Researcher: Which surface of the target does this nanobody cover? The target is a plasmid stabilization protein from Haliea, possibly a single domain of it.

Target sequence: MLFGRQKPNQGCLPIEAAENPPFPSLTSLRHPEVEIKLLKLAQLEFEEAVTYYESEQIGLGGRFRSEVLRSISRIQQFPIAYQQFSPGTRRCLIAKFPYGIIYHYSPEQDEIVIVAIAHLHRRPDYWVSRES

Starting nanobody: DVQLVESGGGSVQAGGSLRLSCAASGRTSSIASMAWFRQAPGKEREFVVAIRGGDGSTSYADSVKGRFTISVDNAKDTVYLQMNSLKPEDTAVYYCAAGGRSYSTGVRVTYWGLGTQVTVSS

In silico complex, binder last:
């Protein structure tokens, strides 16, 4: 059974009955999403890009924001699916914009750190000093 | 832990349809989400669609919204990708992916199929 031993329907709905079971540790019918942290400089890059695109066209900054958020959600579901970009990082390209999300995934902490939200024409290692 | 086998690829003309299948076997109860990725020659692998195990929510790449539909047959441990209104830019190797955790270590892992070729001629 995909997604554990839930009753199959059109979707994969959680059927966890919260009555008695404390945590669903045995079957884990829900897998919590991996934690996301943004470095301060990555957040500033994101906000600068949003502001830039909005100044170019009303609503374009909002579309950029939406694409970044969608990309982050996909990274949370599949943190090791994206191509390695530099030692310790991976890159997820953002649809419709010349930007990528550079991130590190820590298996030990089950955590993603977004290191940069970078224009693809910037130097490939300008963010290396941000990594611990 | 988990093995994924894709099928259903092939050649069609633009505007045509294909249905891809991804059969999962092994410890499939550890799978939390399923997705399709694709890779065209000379391009990075790109996300196509995913479905979450918990709430059954789906997320589609904008380039395929309205044309592609993901579905799951839990009785067969199989995920499908119905592809309609195909375009030449949909030409790629399509990979099934499953996100889950390793039974022995609990570490998050991604399982991949070997891929199935889809070719759309103009």
């Amino acid at each position: 059974m995909l997604f554990g031993r839930q009753k199959p329907n059109q979707g994969c709905l959680p059927i966890e009955a919260a009555e008695n079971p404390p945590f669903p540790s045995l079957t884990s019918l829900r897998h919590p999403e991996v934690e996301i942290k943004l470095l301060k400089l990555a957040q500033l890059e994101f906000e600068e890009a949003v502001t830039y695109y909005e100044s170019e066209q009303i609503g374009l900054g909002g579309r950029f924001r939406s694409e970044v958020l969608r990309s982050i959600s996909r990274i949370q579901q599949f943190p090791i699916a994206y191509q390695q970009f530099s030692p310790g990082t991976r890159r997820c390209l953002i649809a419709k914009f010349p930007y990528g999300i550079i991130y590190h995934y820590s298996p030990e902490q089950d955590e993603i750190v977004i290191v940069a939200i970078a224009h693809l024409h910037r130097r490939p290692d300008y963010w290396v000093s941000r990594e611990s | 832990d988990v093995q994924l086998v894709e099928s259903g690829g092939g050649s069609v003309q633009a505007g045509g349809s294909l249905r891809l299948s991804c059969a999962a076997s092994g410890r499939t109860s550890s799978i939390a989400s399923m997705a399709w990725f694709r890779q065209a020659p000379g391009k990075e692998r790109e996300f196509v669609v995913a479905i979450r195990g918990g709430d059954g929510s789906t997320s589609y790449a904008d380039s395929v919204k309205g044309r592609f539909t993901i579905s799951v047959d839990n009785a067969k441990d199989t995920v499908y990708l119905q592809m309609n209104s195909l375009k030449p830019e949909d030409t790629a190797v399509y990979y099934c992916a499953a996100g889950g955790r390793s039974y022995s270590t609990g570490v998050r892992v991604t399982y991949w199929g070997l891929g199935t070729q889809v070719t759309v001629s103009s």

Modeller: It covers the target's N-terminus, a loop around H31, a helix bearing R70, R74 and Q77, a mostly nonpolar loop from F78 to Y82, and nearby strands. Numbering is sequential along each chain, with no antibody scheme. All structures and binding effects here are computed predictions, not experimental results.

Researcher: What do R101->F, R108->Y and V109->A do together in CDR3?

Modeller: They are predicted to weaken binding. In the parent sequence, meaning the best design so far, both arginines form salt bridges with target D110. R108 also hydrogen-bonds to the target's P32 backbone and rests against P79 and Y105, while binder V109 grazes target I80. Neutral rings cannot keep the salt bridges, but this design has no reliable pose, and no single edit can be blamed.

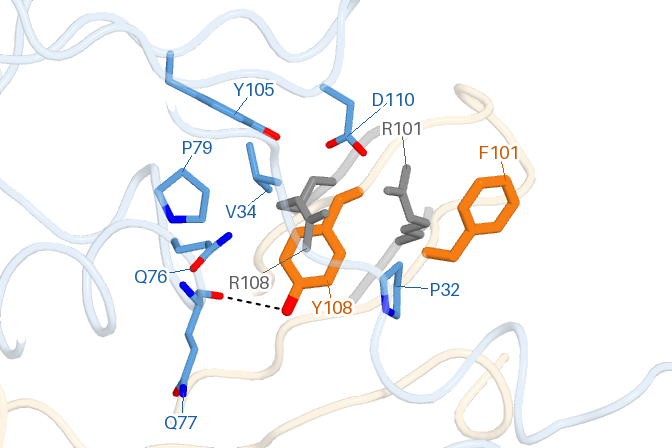
R108->Y and R101->F near target P32, P79, Y105 and D110, with old side chains gray, new ones orange and target residues blue. The close-ups each come from a single predicted structure, whose polar contacts are dashed; the discussion ignores those that don't recur across predictions.

Researcher: How about S33->Y alone, in CDR1?

Modeller: That is predicted to weaken binding. The small serine sits just within reach of target F3, Q77 and F78. With tyrosine the binder's placement becomes uncertain, perhaps because the ring has too little room.

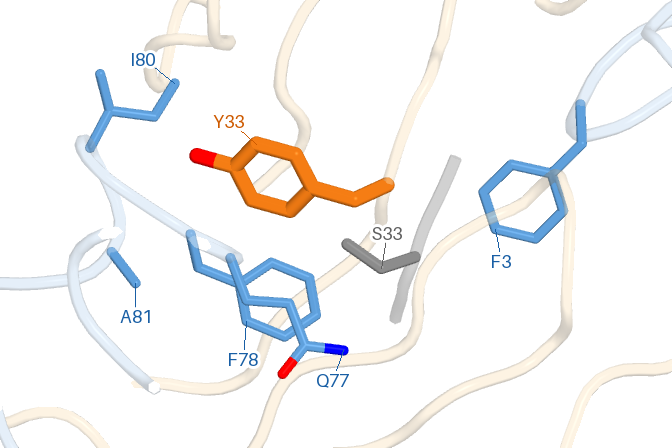
S33->Y beside target F3, Q77 and F78.

Researcher: And R52->G in CDR2, with R108->P and T110->A in CDR3?

Modeller: The combination is predicted to weaken binding. Binder R52 normally forms a salt bridge with target E33, hydrogen-bonds to S73 and lies along Q77; binder T110 meets target I80. The edits strip back both side chains and remove R108's charge beside target D110. Glycine and proline could also reshape the loops, but there is no dependable structure to show it.

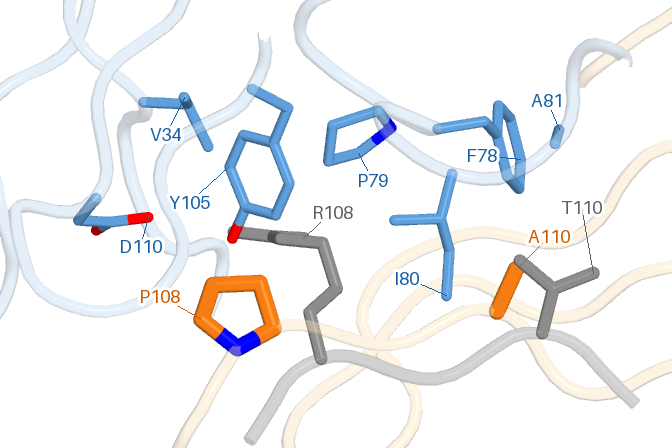
R108->P and T110->A near target P79, I80, Y105 and D110.

Researcher: What does S29->T do in CDR1?

Modeller: Predicted binding is about the same, so the parent sequence stays. Serine brushes target M1 and G4, threonine only G4, and binder D77 loses its hydrogen bond to the target's M1 backbone. The extra methyl group seems to find nothing useful to cover.

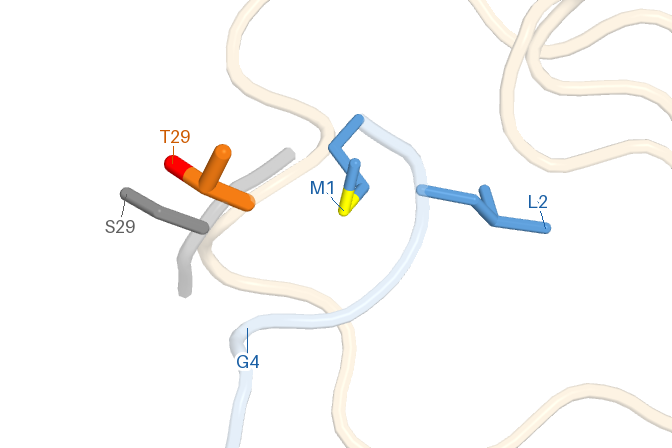
S29->T next to target M1, L2 and G4.

Researcher: Suppose S30->L in CDR1 comes with R108->E.

Modeller: This pair is predicted to weaken binding. Binder S30 has only a marginal contact with target H31, whereas R108 pairs with target D110. Glutamate could turn that attraction into repulsion, though the design cannot be placed reliably and leucine may contribute.

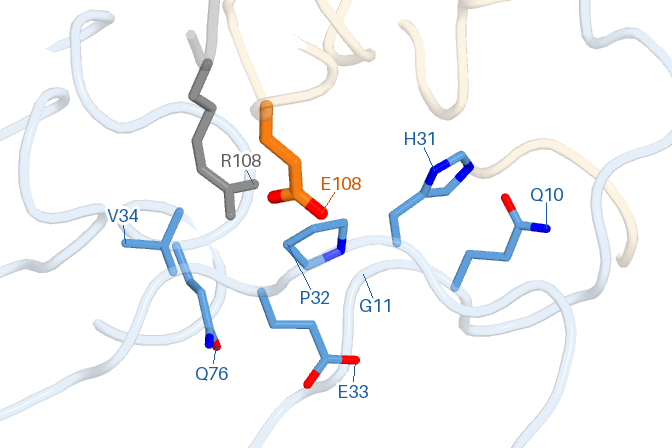
R108->E near target H31, P32, E33 and V34.

Researcher: What about S33->V with A35->W, both in CDR1?

Modeller: These edits are predicted to weaken binding. Binder A35 already lies against target F78, with S33 at the fringe of the same ring. Enlarging both may crowd it, although no trustworthy pose emerges to confirm that.

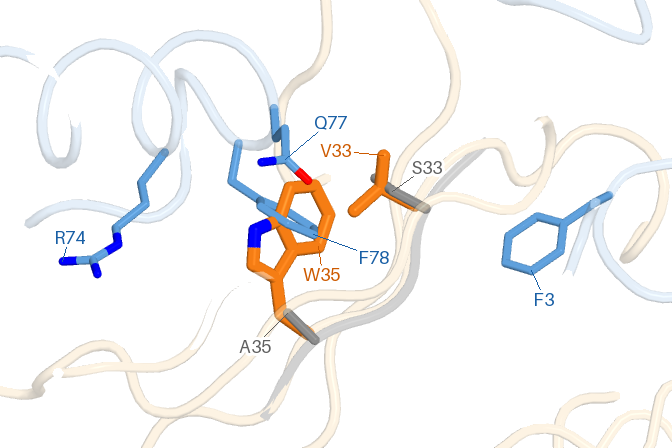
S33->V and A35->W laid onto the parent sequence's pose, near target F3, Q77 and F78.

Researcher: How does the design with R52->Q and R101->K fare?

Modeller: Binding is predicted to stay about level, and neither edit is kept. Q52 gives up the links to target E33 and S73 but hydrogen-bonds to Q77. K101 leaves target D110 and rests on H31. The pose shifts, bringing binder F37 onto target F78 and binder R108 onto target V34, while binder D77 loses its hydrogen bond to target M1. The new contacts may offset the losses, so neither salt bridge appears indispensable.

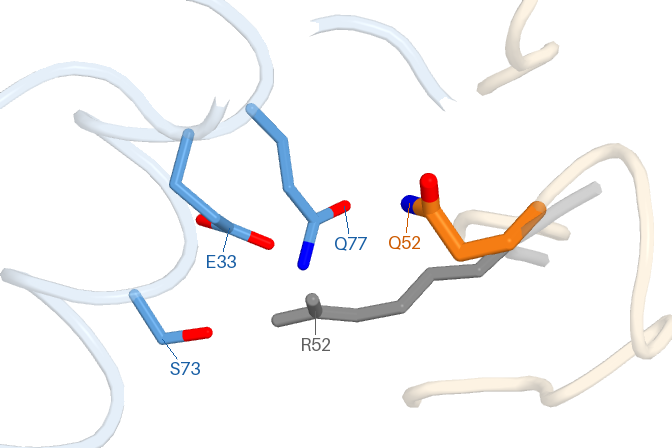
R52->Q with target E33, S73 and Q77.

Researcher: What happens with A35->F, G53->D and R108->H, one in each CDR?

Modeller: Together they are predicted to weaken binding. Phenylalanine adds bulk where alanine meets target F78, aspartate puts a charge where glycine skims the nonpolar target F3, and histidine, mostly neutral, is a poor partner for target D110. Any of these could matter; the modelled complex is too uncertain to separate them.

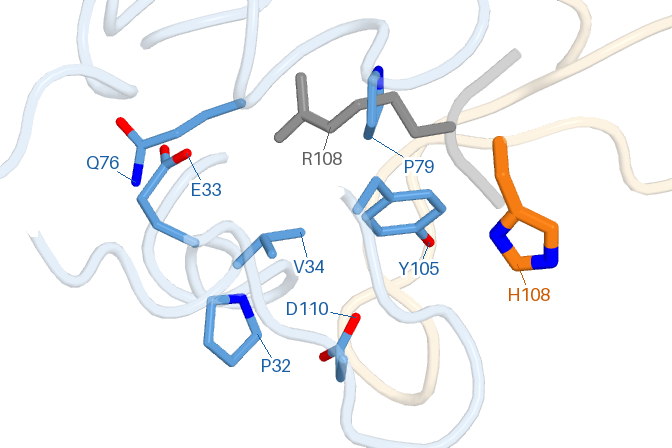
R108->H near target P32, P79, Y105 and D110.

Researcher: And T110->V by itself?

Modeller: No appreciable change in binding is predicted, so threonine stays. Valine has nearly the same shape and meets target I80 as threonine does, while binder R108 settles against target D110. The threonine hydroxyl seems to add little.

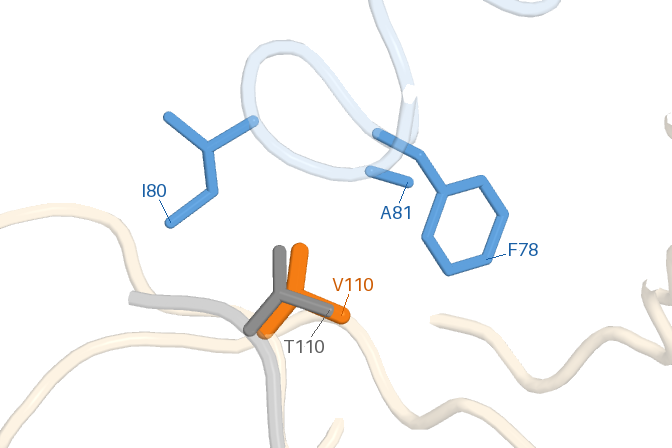
T110->V beside target F78, I80 and A81.

Researcher: What comes of S59->D in CDR2?

Modeller: It is predicted to strengthen binding greatly, and this design becomes the parent sequence. Serine hardly reaches target R74, whereas aspartate forms salt bridges with both R70 and R74. These arginines sit one helical turn apart, making a positive patch well suited to a carboxylate. Binder F37 also gains contact with target F78.

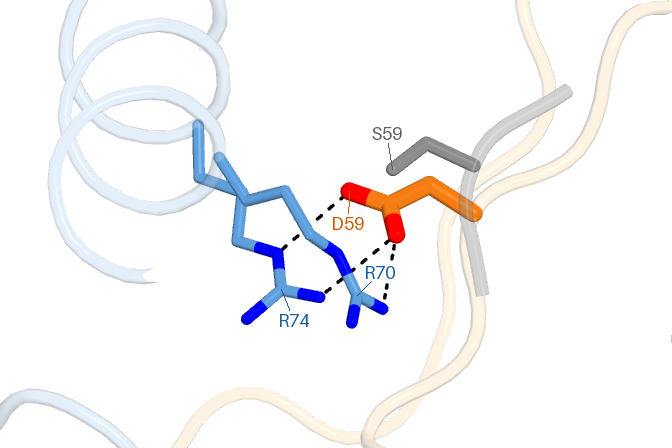
S59->D with target R70 and R74.

Researcher: From there, what about S29->D with A97->Y, at the base of CDR3?

Modeller: The pair is predicted to strengthen binding, and both are carried forward. Alanine only grazes target F78, but tyrosine lies against F78 and A81. Binder A50 also meets target F78, and binder W112 moves from target A81 to I80. Position 29 remains loosely engaged with the target's N-terminus, now near R5, whose charge may suit aspartate. Fuller coverage of the nonpolar loop is a plausible explanation, but this design does not isolate it.

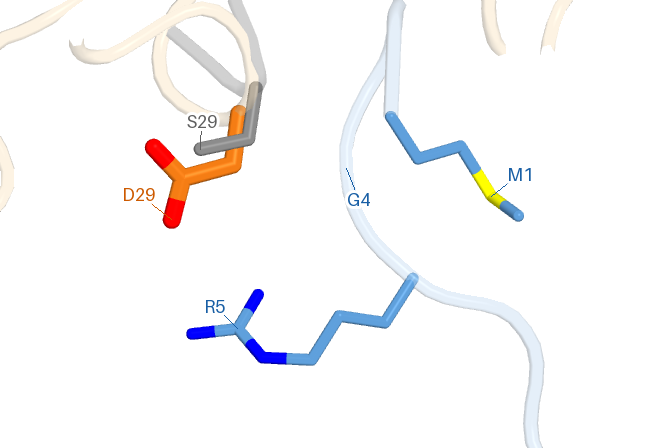
S29->D near target M1, G4 and R5.

Researcher: What does Y97->Q do?

Modeller: Glutamine is predicted to weaken binding. It scarcely reaches target F78 and A81, which tyrosine covers. Binder W112 slips from target I80 back to A81, and binder R108 loses target V34. This suggests that position 97 needs a substantial nonpolar surface, which an amide supplies poorly.

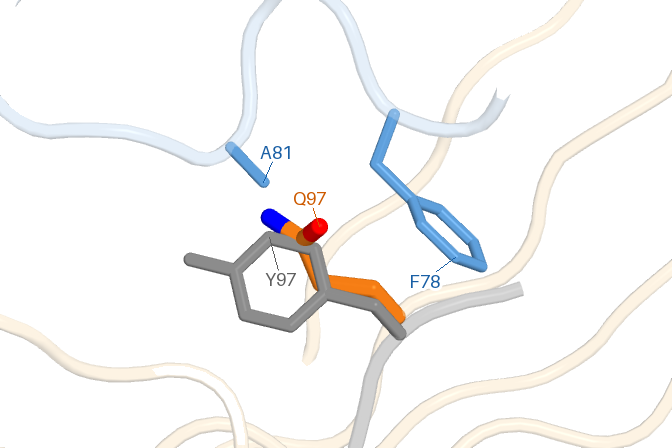
Y97->Q beside target F78 and A81.

Researcher: And Y97->N together with A32->S in CDR1?

Modeller: That pairing is predicted to weaken binding. Asparagine retains just a glancing contact with target F78, and serine loses alanine's contact with target H31. Binder Q39 loses a hydrogen bond to target Q83, and W112 again trades target I80 for A81. The result fits a nonpolar preference at 97, although A32->S may share responsibility.

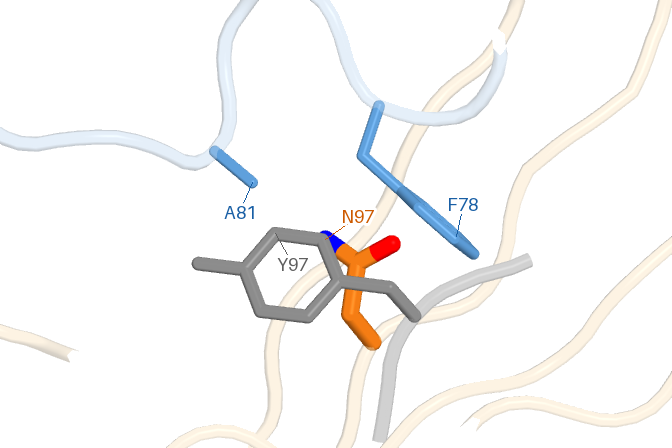
Y97->N beside target F78 and A81.

Researcher: What is the effect of D59->S?

Modeller: Restoring serine is predicted to weaken binding sharply. The parent sequence's salt bridge to target R74 dwindles to a faint contact, and the pose shifts. Binder T28, R108 and W112 lose target L2, V34 and I80 respectively, with W112 returning to A81. The aspartate appears to help position the whole binder, and it stays.

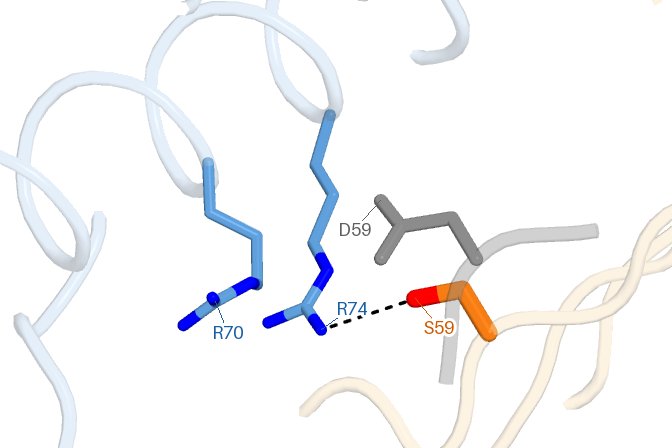
D59->S with target R70 and R74.

Researcher: How about D29->W, A35->M and D59->E?

Modeller: They are predicted to weaken binding greatly. Tryptophan adds bulk by the target's N-terminus, methionine needs more room than alanine against target F78, and glutamate lengthens the side chain paired with target R74. Keeping a negative charge at 59 is not enough here, but with no credible pose and three simultaneous edits, glutamate itself cannot be judged.

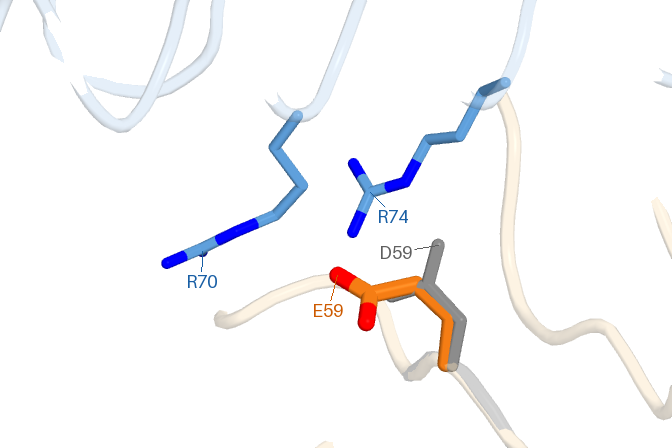
D59->E laid onto the parent sequence's pose, near target R70 and R74.

Researcher: What about S104->A in CDR3?

Modeller: It leaves predicted binding essentially unchanged and is not kept. Neither side chain makes a lasting contact with the target, which probably explains the indifference.

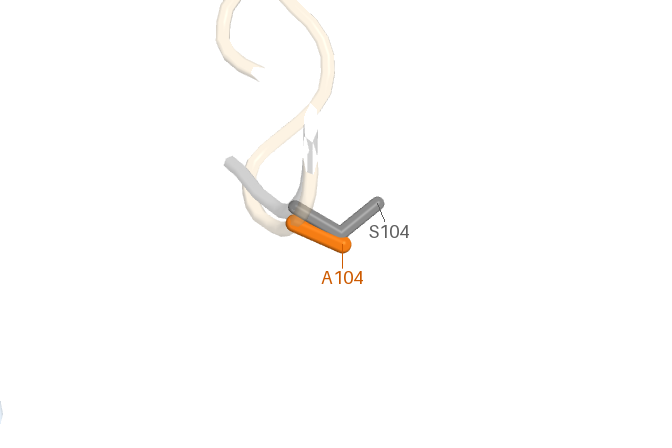
S104->A, with no target residue close enough to draw.

Researcher: And Y97->L, G106->L and R108->F, all in CDR3?

Modeller: This set is predicted to strengthen binding, and all three are kept. L97 preserves the contacts with target F78 and A81, so an aromatic ring seems unnecessary there. F108 gives up the salt bridge to target D110 and the hydrogen bond to P32, but stays against V34 and P79, nonpolar partners that suit its ring. Position 106 has no persistent target contact before or after. Elsewhere, binder S33 now hydrogen-bonds to target Q77 and meets F78, while binder W112 adds target A81. A closer fit around that loop may explain the gain, which cannot be assigned to one edit.

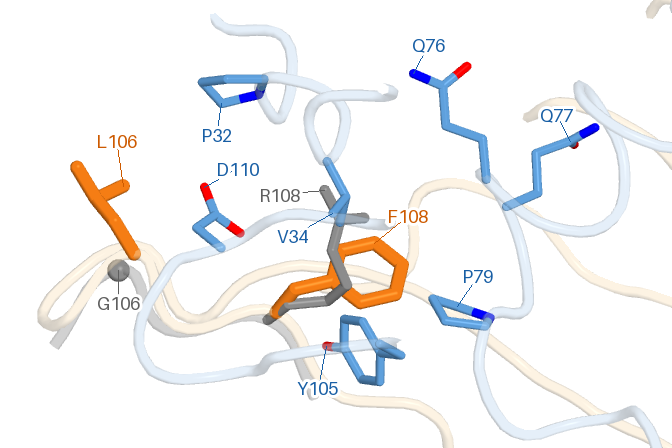
R108->F and G106->L, with target V34, P79, Y105 and D110.

Researcher: Which design comes out best overall?

Modeller: That one, which is predicted to bind far more strongly than the start. Its net edits are S29->D, S59->D, A97->L, G106->L and R108->F.

Its sequence: DVQLVESGGGSVQAGGSLRLSCAASGRTDSIASMAWFRQAPGKEREFVVAIRGGDGSTDYADSVKGRFTISVDNAKDTVYLQMNSLKPEDTAVYYCLAGGRSYSTLVFVTYWGLGTQVTVSS

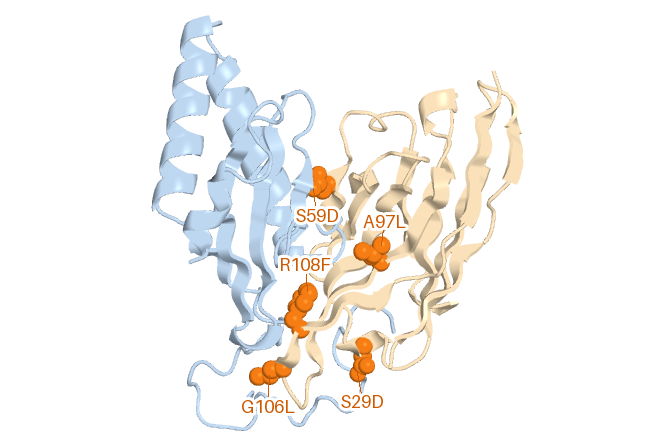
The whole final complex, with the target pale blue, the binder pale orange and side chains that differ from the start as orange spheres.

Researcher: So what does this target want from a binder?

Modeller: The predictions most clearly favor aspartate at binder position 59, facing target R70 and R74. They also favor nonpolar coverage of the target's F78 loop: leucine or tyrosine at binder 97, supported by A35, F37, A50 and W112, with threonine or valine at 110 against target I80. Binder 108 can cover target V34 and P79 with phenylalanine, at least alongside the two leucine edits. Binder I31, M34 and V72 surround target F3, while binder R52 and R101 supply salt bridges that appear replaceable.

The predictions argue against serine at 59 and polar amides at 97. They also favor keeping 33 and 35 small, since every design that enlarges either fares worse, although the evidence for 35 comes only from combined edits.